The target was the copper chaperone PCu(A)C from Hyphomicrobiales.

Target sequence: MKRLFTPVLMFTLSLAAGPAAFAHDYSAGDLQIDHPWSRATPMVAPVAGGYLKITNTGAESDTFLGGSSPIATAVEVHESTLQDGVARMRLLTAGVTIKPGETVELAPGATHLMFIKPTKVFKEGEKVEATLRFEKAGEIKVEFAVQGMGAKQPAENEDHQGHGATP

Starting binder: MTELEKEVMKDLKEFREFLKLLKDDFSEEQIEKYDKRLENAKTVTEKLEIAREASLEYLEENGEAGKNKGPMEFFLMIANYYLRKLEQ

Predicted complex (target, then binder):
């Protein structure tokens, strides 16, 4: 008699329950949202950037439509593109589609969020509340962690504390 | 001048002051060129296009190592925002 029955049975049952194994900052249905962050601003600005990653673990596409914030007039999705050697920023009125299995990253110099007409300075170490909207998954409240003005990524993704010799 | 244009001019003034601080990352010749072009431009839209051009030139020349990469990306973002608003 082999004990393979018990390990195989327990193995499959235990692994099948593994949705809790995805340690992400936020979830909205089948969407996983990681590390909402922003950069500090030197003054109250007409806009401030917002960045994050969205992973679609579901079988259907969804669309990120932007959001809202109590400290801004709007939270919009924009993209940076090059046209005739000139960088341009465009409002993505239709949002960003996230296909099944896809991860979309919003980052400085790429697709990103903009807080429009924020009512305060974004100070390093503070958090800014926003509600993200998805066409299918609906709304989810998140906090954007404000990083330094030159930040390229959220602090958790650094190999060491700003000790990268490159910057 | 509209309220939007007043906001733009306020932020362009900040950009011009910041531009003068770039001596390590921009040549004095580049700083003078862009400051003069900003002064001589006739419209708020033209001034914003010049500010965007200056920001892009800085970022292209200095890349990831630029001491003022963050501030220049900030000014690029607000220039693009204002240009979009003024097109409406």
């Amino acid at each position: 008699m082999k004990r393979l029955f018990t390990p195989v049975l327990m193995f499959t049952l235990s692994l099948a329950a593994g949705p809790a194994a995805f340690a992400h900052d936020y979830s909205a249905g089948d969407l996983q949202i990681d590390h909402p962050w922003s950069r500090a601003t030197p003054m109250v600005a007409p806009v401030a950037g917002g960045y994050l990653k969205i992973t679609n673990t579901g079988a259907e596409s969804d669309t990120f439509l932007g959001g809202s914030s109590p400290i801004a007039t709007a939270v919009e999705v924009h993209e940076s593109t090059l046209q005739d050697g000139v960088a341009r920023m465009r409002l993505l009125t239709a949002g960003v589609t996230i296909k099944p299995g896809e991860t979309v990253e919003l980052a400085p110099g790429a697709t990103h969020l903009m807080f429009i007409k924020p009512t305060k300075v974004f100070k390093e170490g503070e958090k800014v509340e926003a509600t993200l909207r998805f066409e299918k998954a609906g709304e989810i409240k998140v906090e954007f962690a404000v990083q330094g003005m030159g930040a390229k990524q959220p602090a958790e993704n650094e190999d060491h504390q700003g000790h990268g010799a490159t910057p | 001048m509209t309220e939007l244009e007043k906001e733009v001019m306020k932020d362009l003034k900040e950009f011009r002051e910041f531009l003068k601080l770039l001596k390590d990352d921009f040549s004095e010749e580049q700083i003078e060129k862009y400051d003069k072009r900003l002064e001589n431009a006739k419209t708020v839209t033209e001034k914003l296009e010049i500010a965007r051009e200056a920001s892009l030139e800085y970022l292209e020349e200095n890349g990831e190592a630029g001491k003022n990469k963050g501030p220049m990306e900030f000014f690029l973002m607000i220039a693009n925002y204002y240009l979009r608003k003024l097109e409406q």

All structures, and the effect of every replacement on binding, were predicted by a model rather than measured.

## Step 1: Glu64 to Asp

Changing the binder's glutamate 64 to aspartate left predicted binding about the same, and the starting sequence remained the working design. This loop residue formed a salt bridge with the target's Lys152. Aspartate, one methylene shorter but equally charged, still reached the lysine, which may explain the tie.

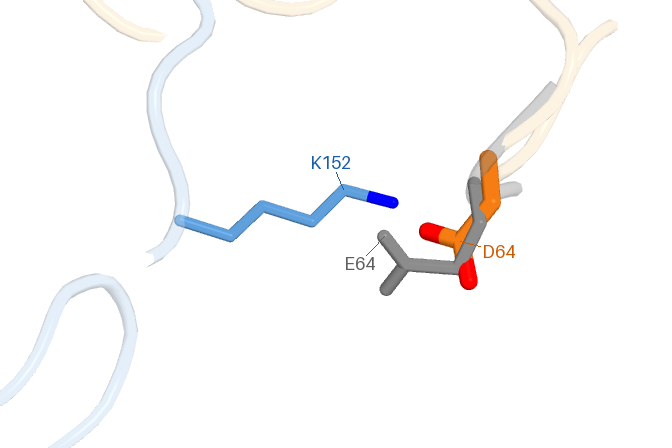
Glutamate 64 (old side chain, gray) to aspartate (new, orange), with the target's Lys152 (blue). The close-ups each come from a single predicted structure, whose polar contacts are dashed; the discussion ignores those that don't recur across predictions.

## Step 2: Phe74 to Leu

With phenylalanine 74 changed to leucine in helix 4, the binder was predicted to bind far more tightly, and this became the working design. The ring had rested against the target's Thr41, Pro42 and Ala45, of which leucine kept the first two. Nearby, binder Leu76 gained contact with target Met89, and binder Asn80 formed a hydrogen bond to the backbone of target Ala87. The smaller side chain may have let the whole helix sit better.

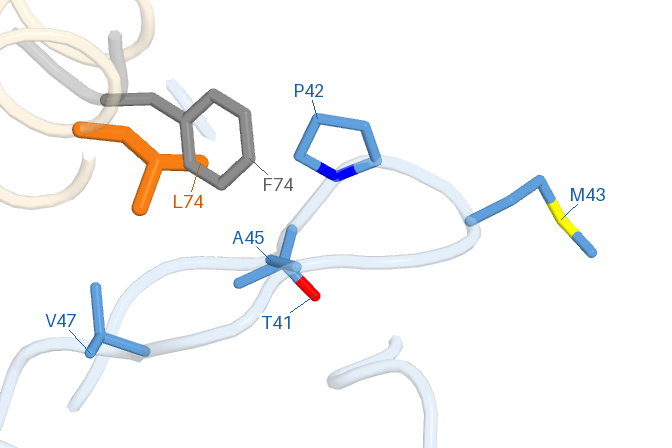
Phenylalanine 74 to leucine, with the target's Thr41, Pro42 and Ala45.

## Step 3: Ile50 to Val

Changing isoleucine 50 to valine in helix 3 ranked lower and was not kept. Neither residue touched the target consistently, yet binder Arg52 lost contact with target Val86, and binder Leu76 and Asn80 lost theirs with target Ala87. Removing a single carbon may have disturbed the internal packing that positioned these residues.

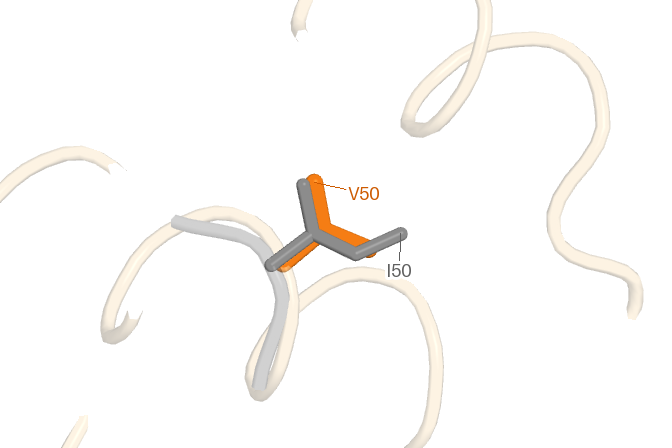
Isoleucine 50 to valine, with no target residue near enough to show.

## Step 4: Leu74 to Met

Changing leucine 74 to methionine made the design far less likely to bind, by the model, so leucine stayed. Methionine still met the target's Thr41 and Pro42, but binder Leu76 came away from target Ala87 and Met89. Since phenylalanine, leucine and methionine are all hydrophobic, leucine's advantage probably lay in its compact, branched shape.

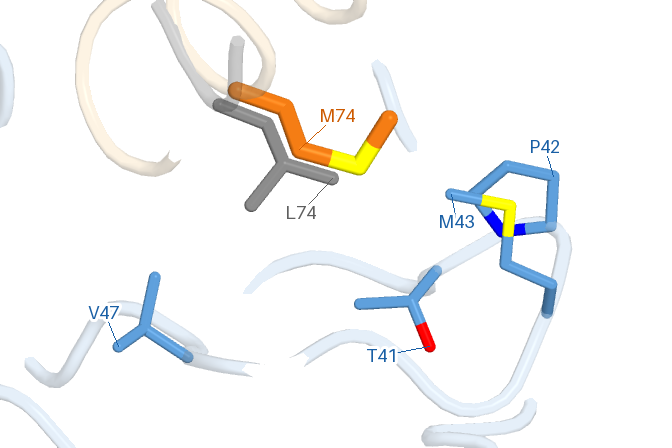
Leucine 74 to methionine, beside the target's Thr41, Pro42, Met43 and Val47.

## Step 5: Glu64 to Arg

The replacement of glutamate 64 with arginine was predicted to weaken binding and was dropped. The binder's loop kept a backbone hydrogen bond to the target's Lys152 but lost the salt bridge, and binder Leu76 lost contact with target Ala87. Placing a positive charge beside a lysine was a plausible cost.

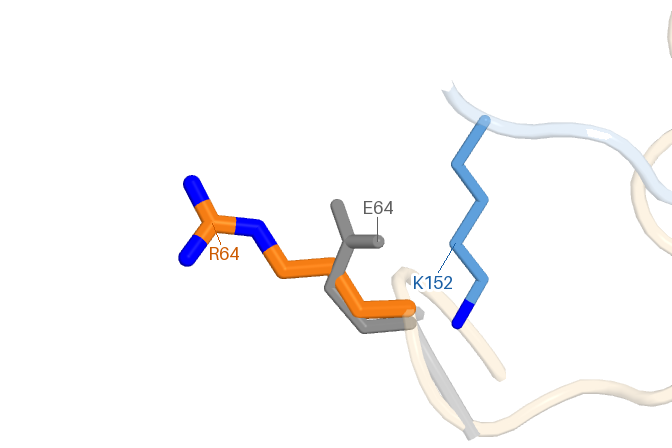
Glutamate 64 to arginine, next to the target's Lys152.

## Step 6: Leu76 to His

The design ranked far lower with leucine 76 changed to histidine in helix 4, and leucine was retained. It had nestled against the target's Ala87 and Met89, which histidine only grazed. The hydrogen bond from binder Asn80 to target Ala87 also disappeared, as did the contact between binder Arg52 and target Val86. A flat, polar ring apparently suited this nonpolar patch poorly.

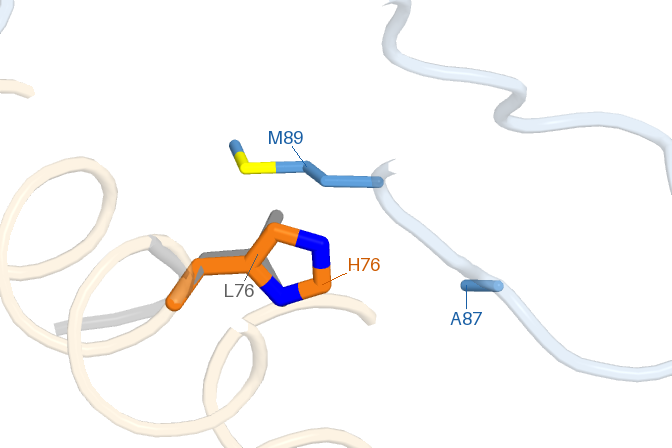
Leucine 76 to histidine, with the target's Ala87 and Met89.

## Step 7: Lys10 to Arg

Changing lysine 10 to arginine in helix 1 made little difference to the ranking, and the working design stood. Neither side chain made lasting contact with the target, so exchanging one positive residue for another presumably left the interface undisturbed.

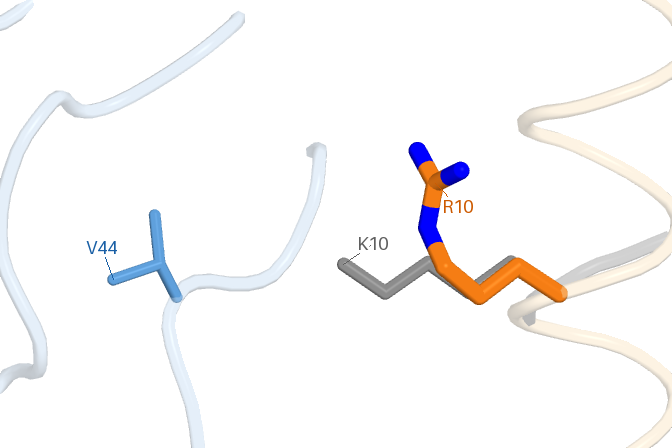
Lysine 10 to arginine, shown with the target's Val44.

## Step 8: Glu64 to Gln

With glutamate 64 changed to glutamine, the binder was predicted to bind more weakly, and the replacement was set aside. The backbone hydrogen bond to the target's Lys152 survived, but the salt bridge did not. Glutamine is about the size of glutamate but neutral, which suggested that negative charge was useful in this loop.

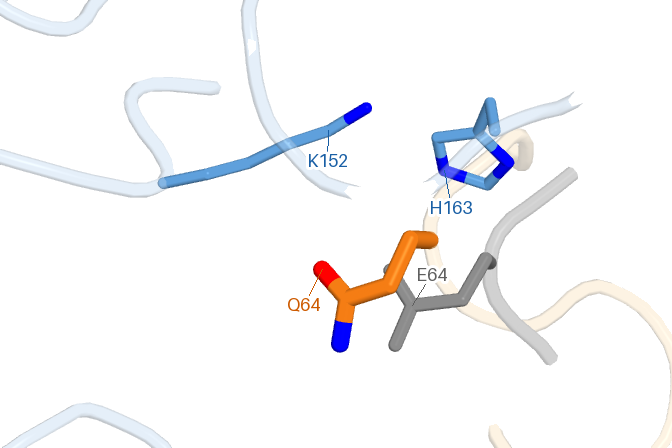
Glutamate 64 to glutamine, with the target's Lys152 and His163.

## Step 9: Met77 to Tyr

Changing methionine 77 to tyrosine in helix 4 left the design far less likely to bind, by the model, so methionine stayed. It had fitted against Gly49, Met89, His112 and Met114 on the target's strands. The tyrosine variant could not be placed reliably, leaving its contacts unknown. One possibility was that a bulky, rigid ring could not enter a space that accepted a flexible chain.

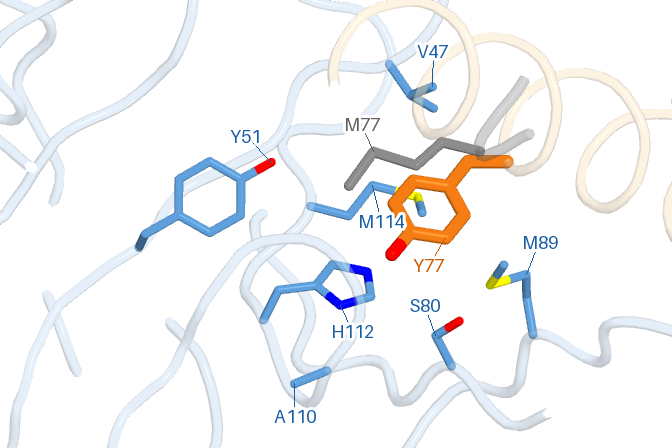
Methionine 77 to tyrosine, with target residues including Val47, Met89, His112 and Met114.

## Step 10: Glu7 to Phe

Predicted binding was far weaker after changing glutamate 7 to phenylalanine in helix 1, and the variant was discarded. Glutamate had formed a salt bridge with the target's Lys117, whereas phenylalanine found no stable partner. Binder Phe75 gained contact with target Met43, while binder Leu76 parted from target Met89. The missing charge pair was the most direct explanation, though perhaps not the whole one.

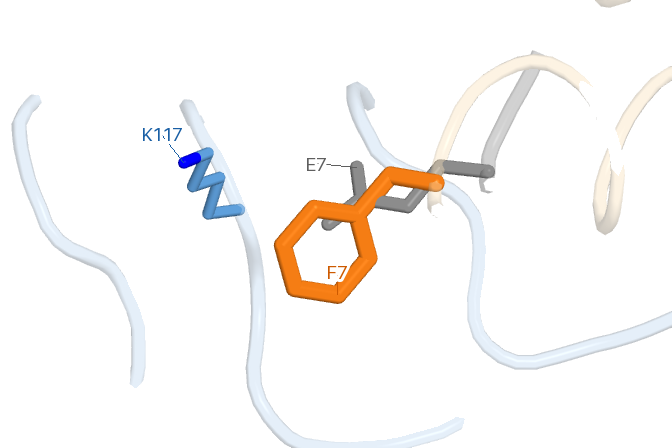
Glutamate 7 to phenylalanine, with the target's Lys117.

## Step 11: Tyr81 to Trp

Changing tyrosine 81 to tryptophan in helix 4 ranked lower, so tyrosine remained. Both rings lay against the target's Pro46, Val47 and Ile116, but only tyrosine also met Lys117. Contacts between binder Leu76 and target Met89, and between binder Asn80 and target Arg88, were lost too. The larger ring may have nudged the helix away from that strand.

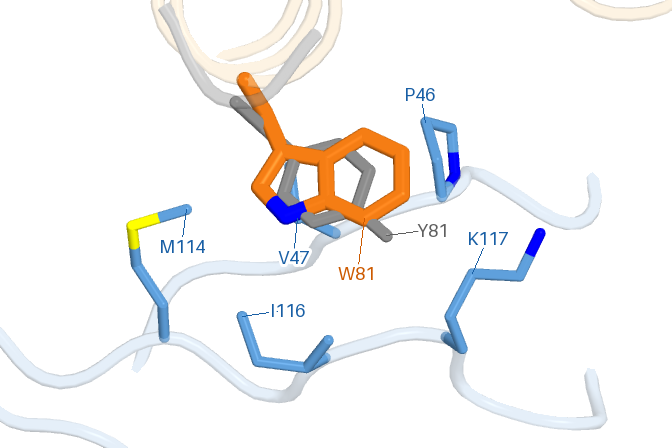
Tyrosine 81 to tryptophan, among the target's Pro46, Val47, Met114, Ile116 and Lys117.

## Step 12: Glu64 to Asp

Changing glutamate 64 to aspartate, now in a binder carrying Leu74, made the design more likely to bind, by the model, and it became the working design. Aspartate kept the backbone hydrogen bond to the target's Lys152 but not the salt bridge, so the contacts did not explain the gain. The same replacement had been neutral in step 1, suggesting that its effect depended on the rest of the sequence.

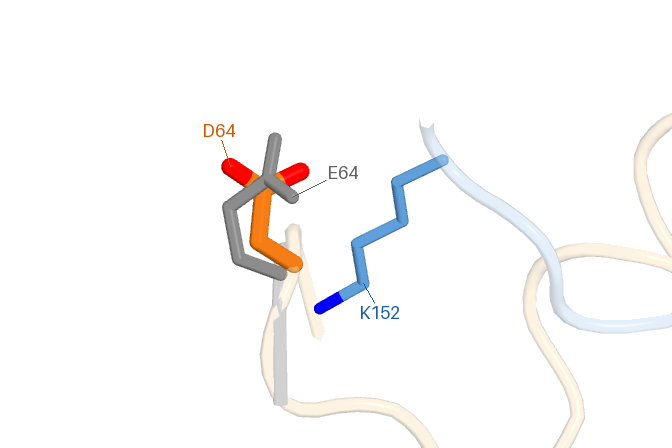
Glutamate 64 to aspartate, beside the target's Lys152.

## Step 13: Arg84 to Trp

With arginine 84 changed to tryptophan in helix 4, the binder was predicted to bind more weakly, and arginine was kept. In the working design it had no persistent target partner, whereas tryptophan reached the target's His78, Met89, Arg90 and Leu91. Among other shifts, however, binder Leu76 lost its hold on target Ala87 and Met89. The added contacts may have come at the expense of a more useful fit nearby.

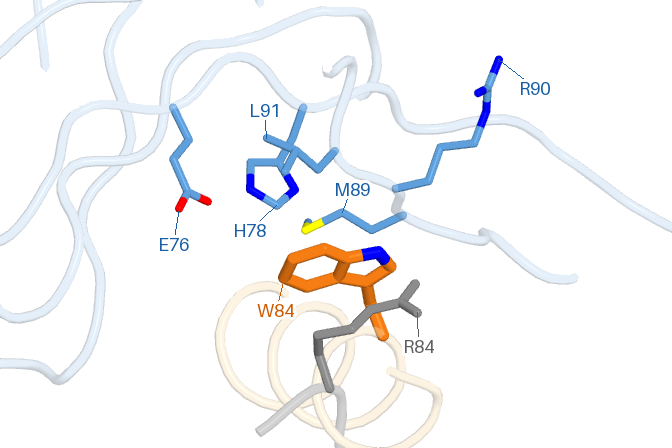
Arginine 84 to tryptophan, with the target's Glu76, His78, Met89, Arg90 and Leu91.

## Step 14: Leu56 to Glu

Changing leucine 56 to glutamate in helix 3 ranked far lower and was not carried forward. Leucine had covered the target's Leu82 and Ala87, while glutamate merely brushed Val86 and Ala87. Binder Leu76 also lost target Ala87, and binder Asn80 lost its hydrogen bond to target Met89. Burying a charge against nonpolar side chains is costly, which probably loosened this part of the interface.

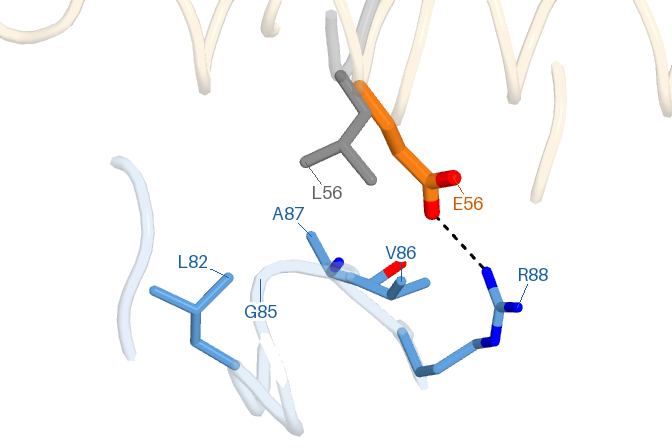
Leucine 56 to glutamate, near the target's Leu82, Val86 and Ala87.

## Step 15: Asp11 to Met

After changing aspartate 11 to methionine in helix 1, the design was about as likely to bind, by the model, and aspartate stayed. It had only skimmed the target's Met43 and Pro46, and methionine did not settle against the target. There was apparently little to lose here.

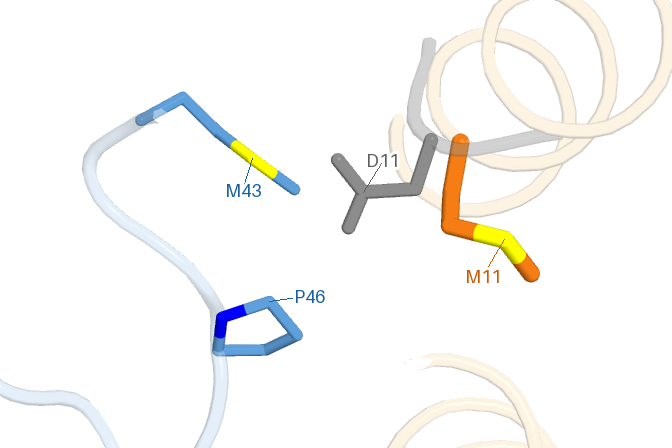
Aspartate 11 to methionine, with the target's Met43 and Pro46.

## Step 16: Asn80 to Ile

Changing asparagine 80 to isoleucine in helix 4 ranked roughly level with the working design and was not adopted. Asparagine had hydrogen-bonded to the backbone of the target's Ala87 and Met89 while leaning on Arg88 and Met89. Isoleucine gave up those bonds but touched all three residues, and binder Arg84 gained a hydrogen bond to the backbone of target Met89. These gains may have offset the losses.

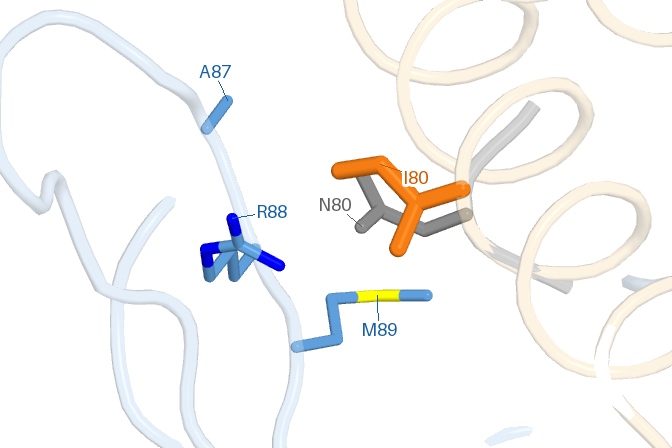
Asparagine 80 to isoleucine, alongside the target's Ala87, Arg88 and Met89.

## What the predictions favored

The best design came from step 12 and ranked far higher than the start, with a confidently predicted interface. It carried two replacements, phenylalanine 74 to leucine and glutamate 64 to aspartate.

Final binder: MTELEKEVMKDLKEFREFLKLLKDDFSEEQIEKYDKRLENAKTVTEKLEIAREASLEYLEENGDAGKNKGPMELFLMIANYYLRKLEQ

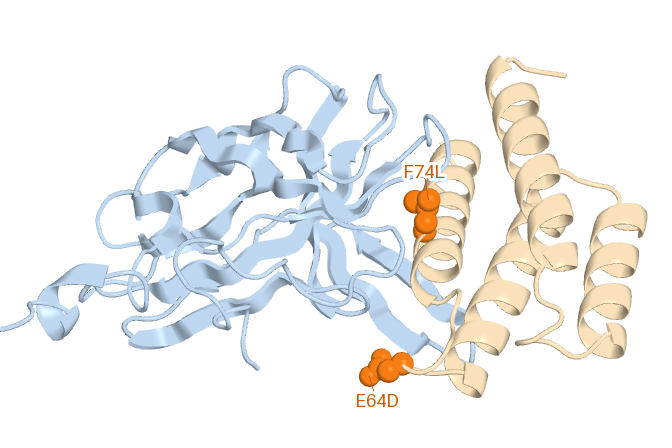
The final complex, with the target pale blue, the binder pale orange and the side chains that differ from the start as orange spheres.

The predictions favored a closely fitted, mostly nonpolar face on the binder's helix 4. Compact Leu74 met the target's Thr41 and Pro42, flexible Met77 lay against its strands, and Tyr81 covered its Pro46, Val47 and Ile116. Leucine was also preferred at binder positions 56 and 76, facing the target's Leu82, Ala87 and Met89, while position 80 accepted asparagine or isoleucine.

Around this face, the model favored acidic binder residues near target lysines: glutamate at 7 for Lys117 and, once Leu74 was present, aspartate at 64 for Lys152. Binder Glu73 paired with target Arg39, although its contribution was never tested.

The predictions argued against larger rings at binder positions 77 and 81, phenylalanine or methionine at 74, polar residues at 56 and 76, and loss of negative charge at 7 or 64. They also disfavored trimming Ile50 or placing tryptophan at 84, both of which cost contacts elsewhere in the interface.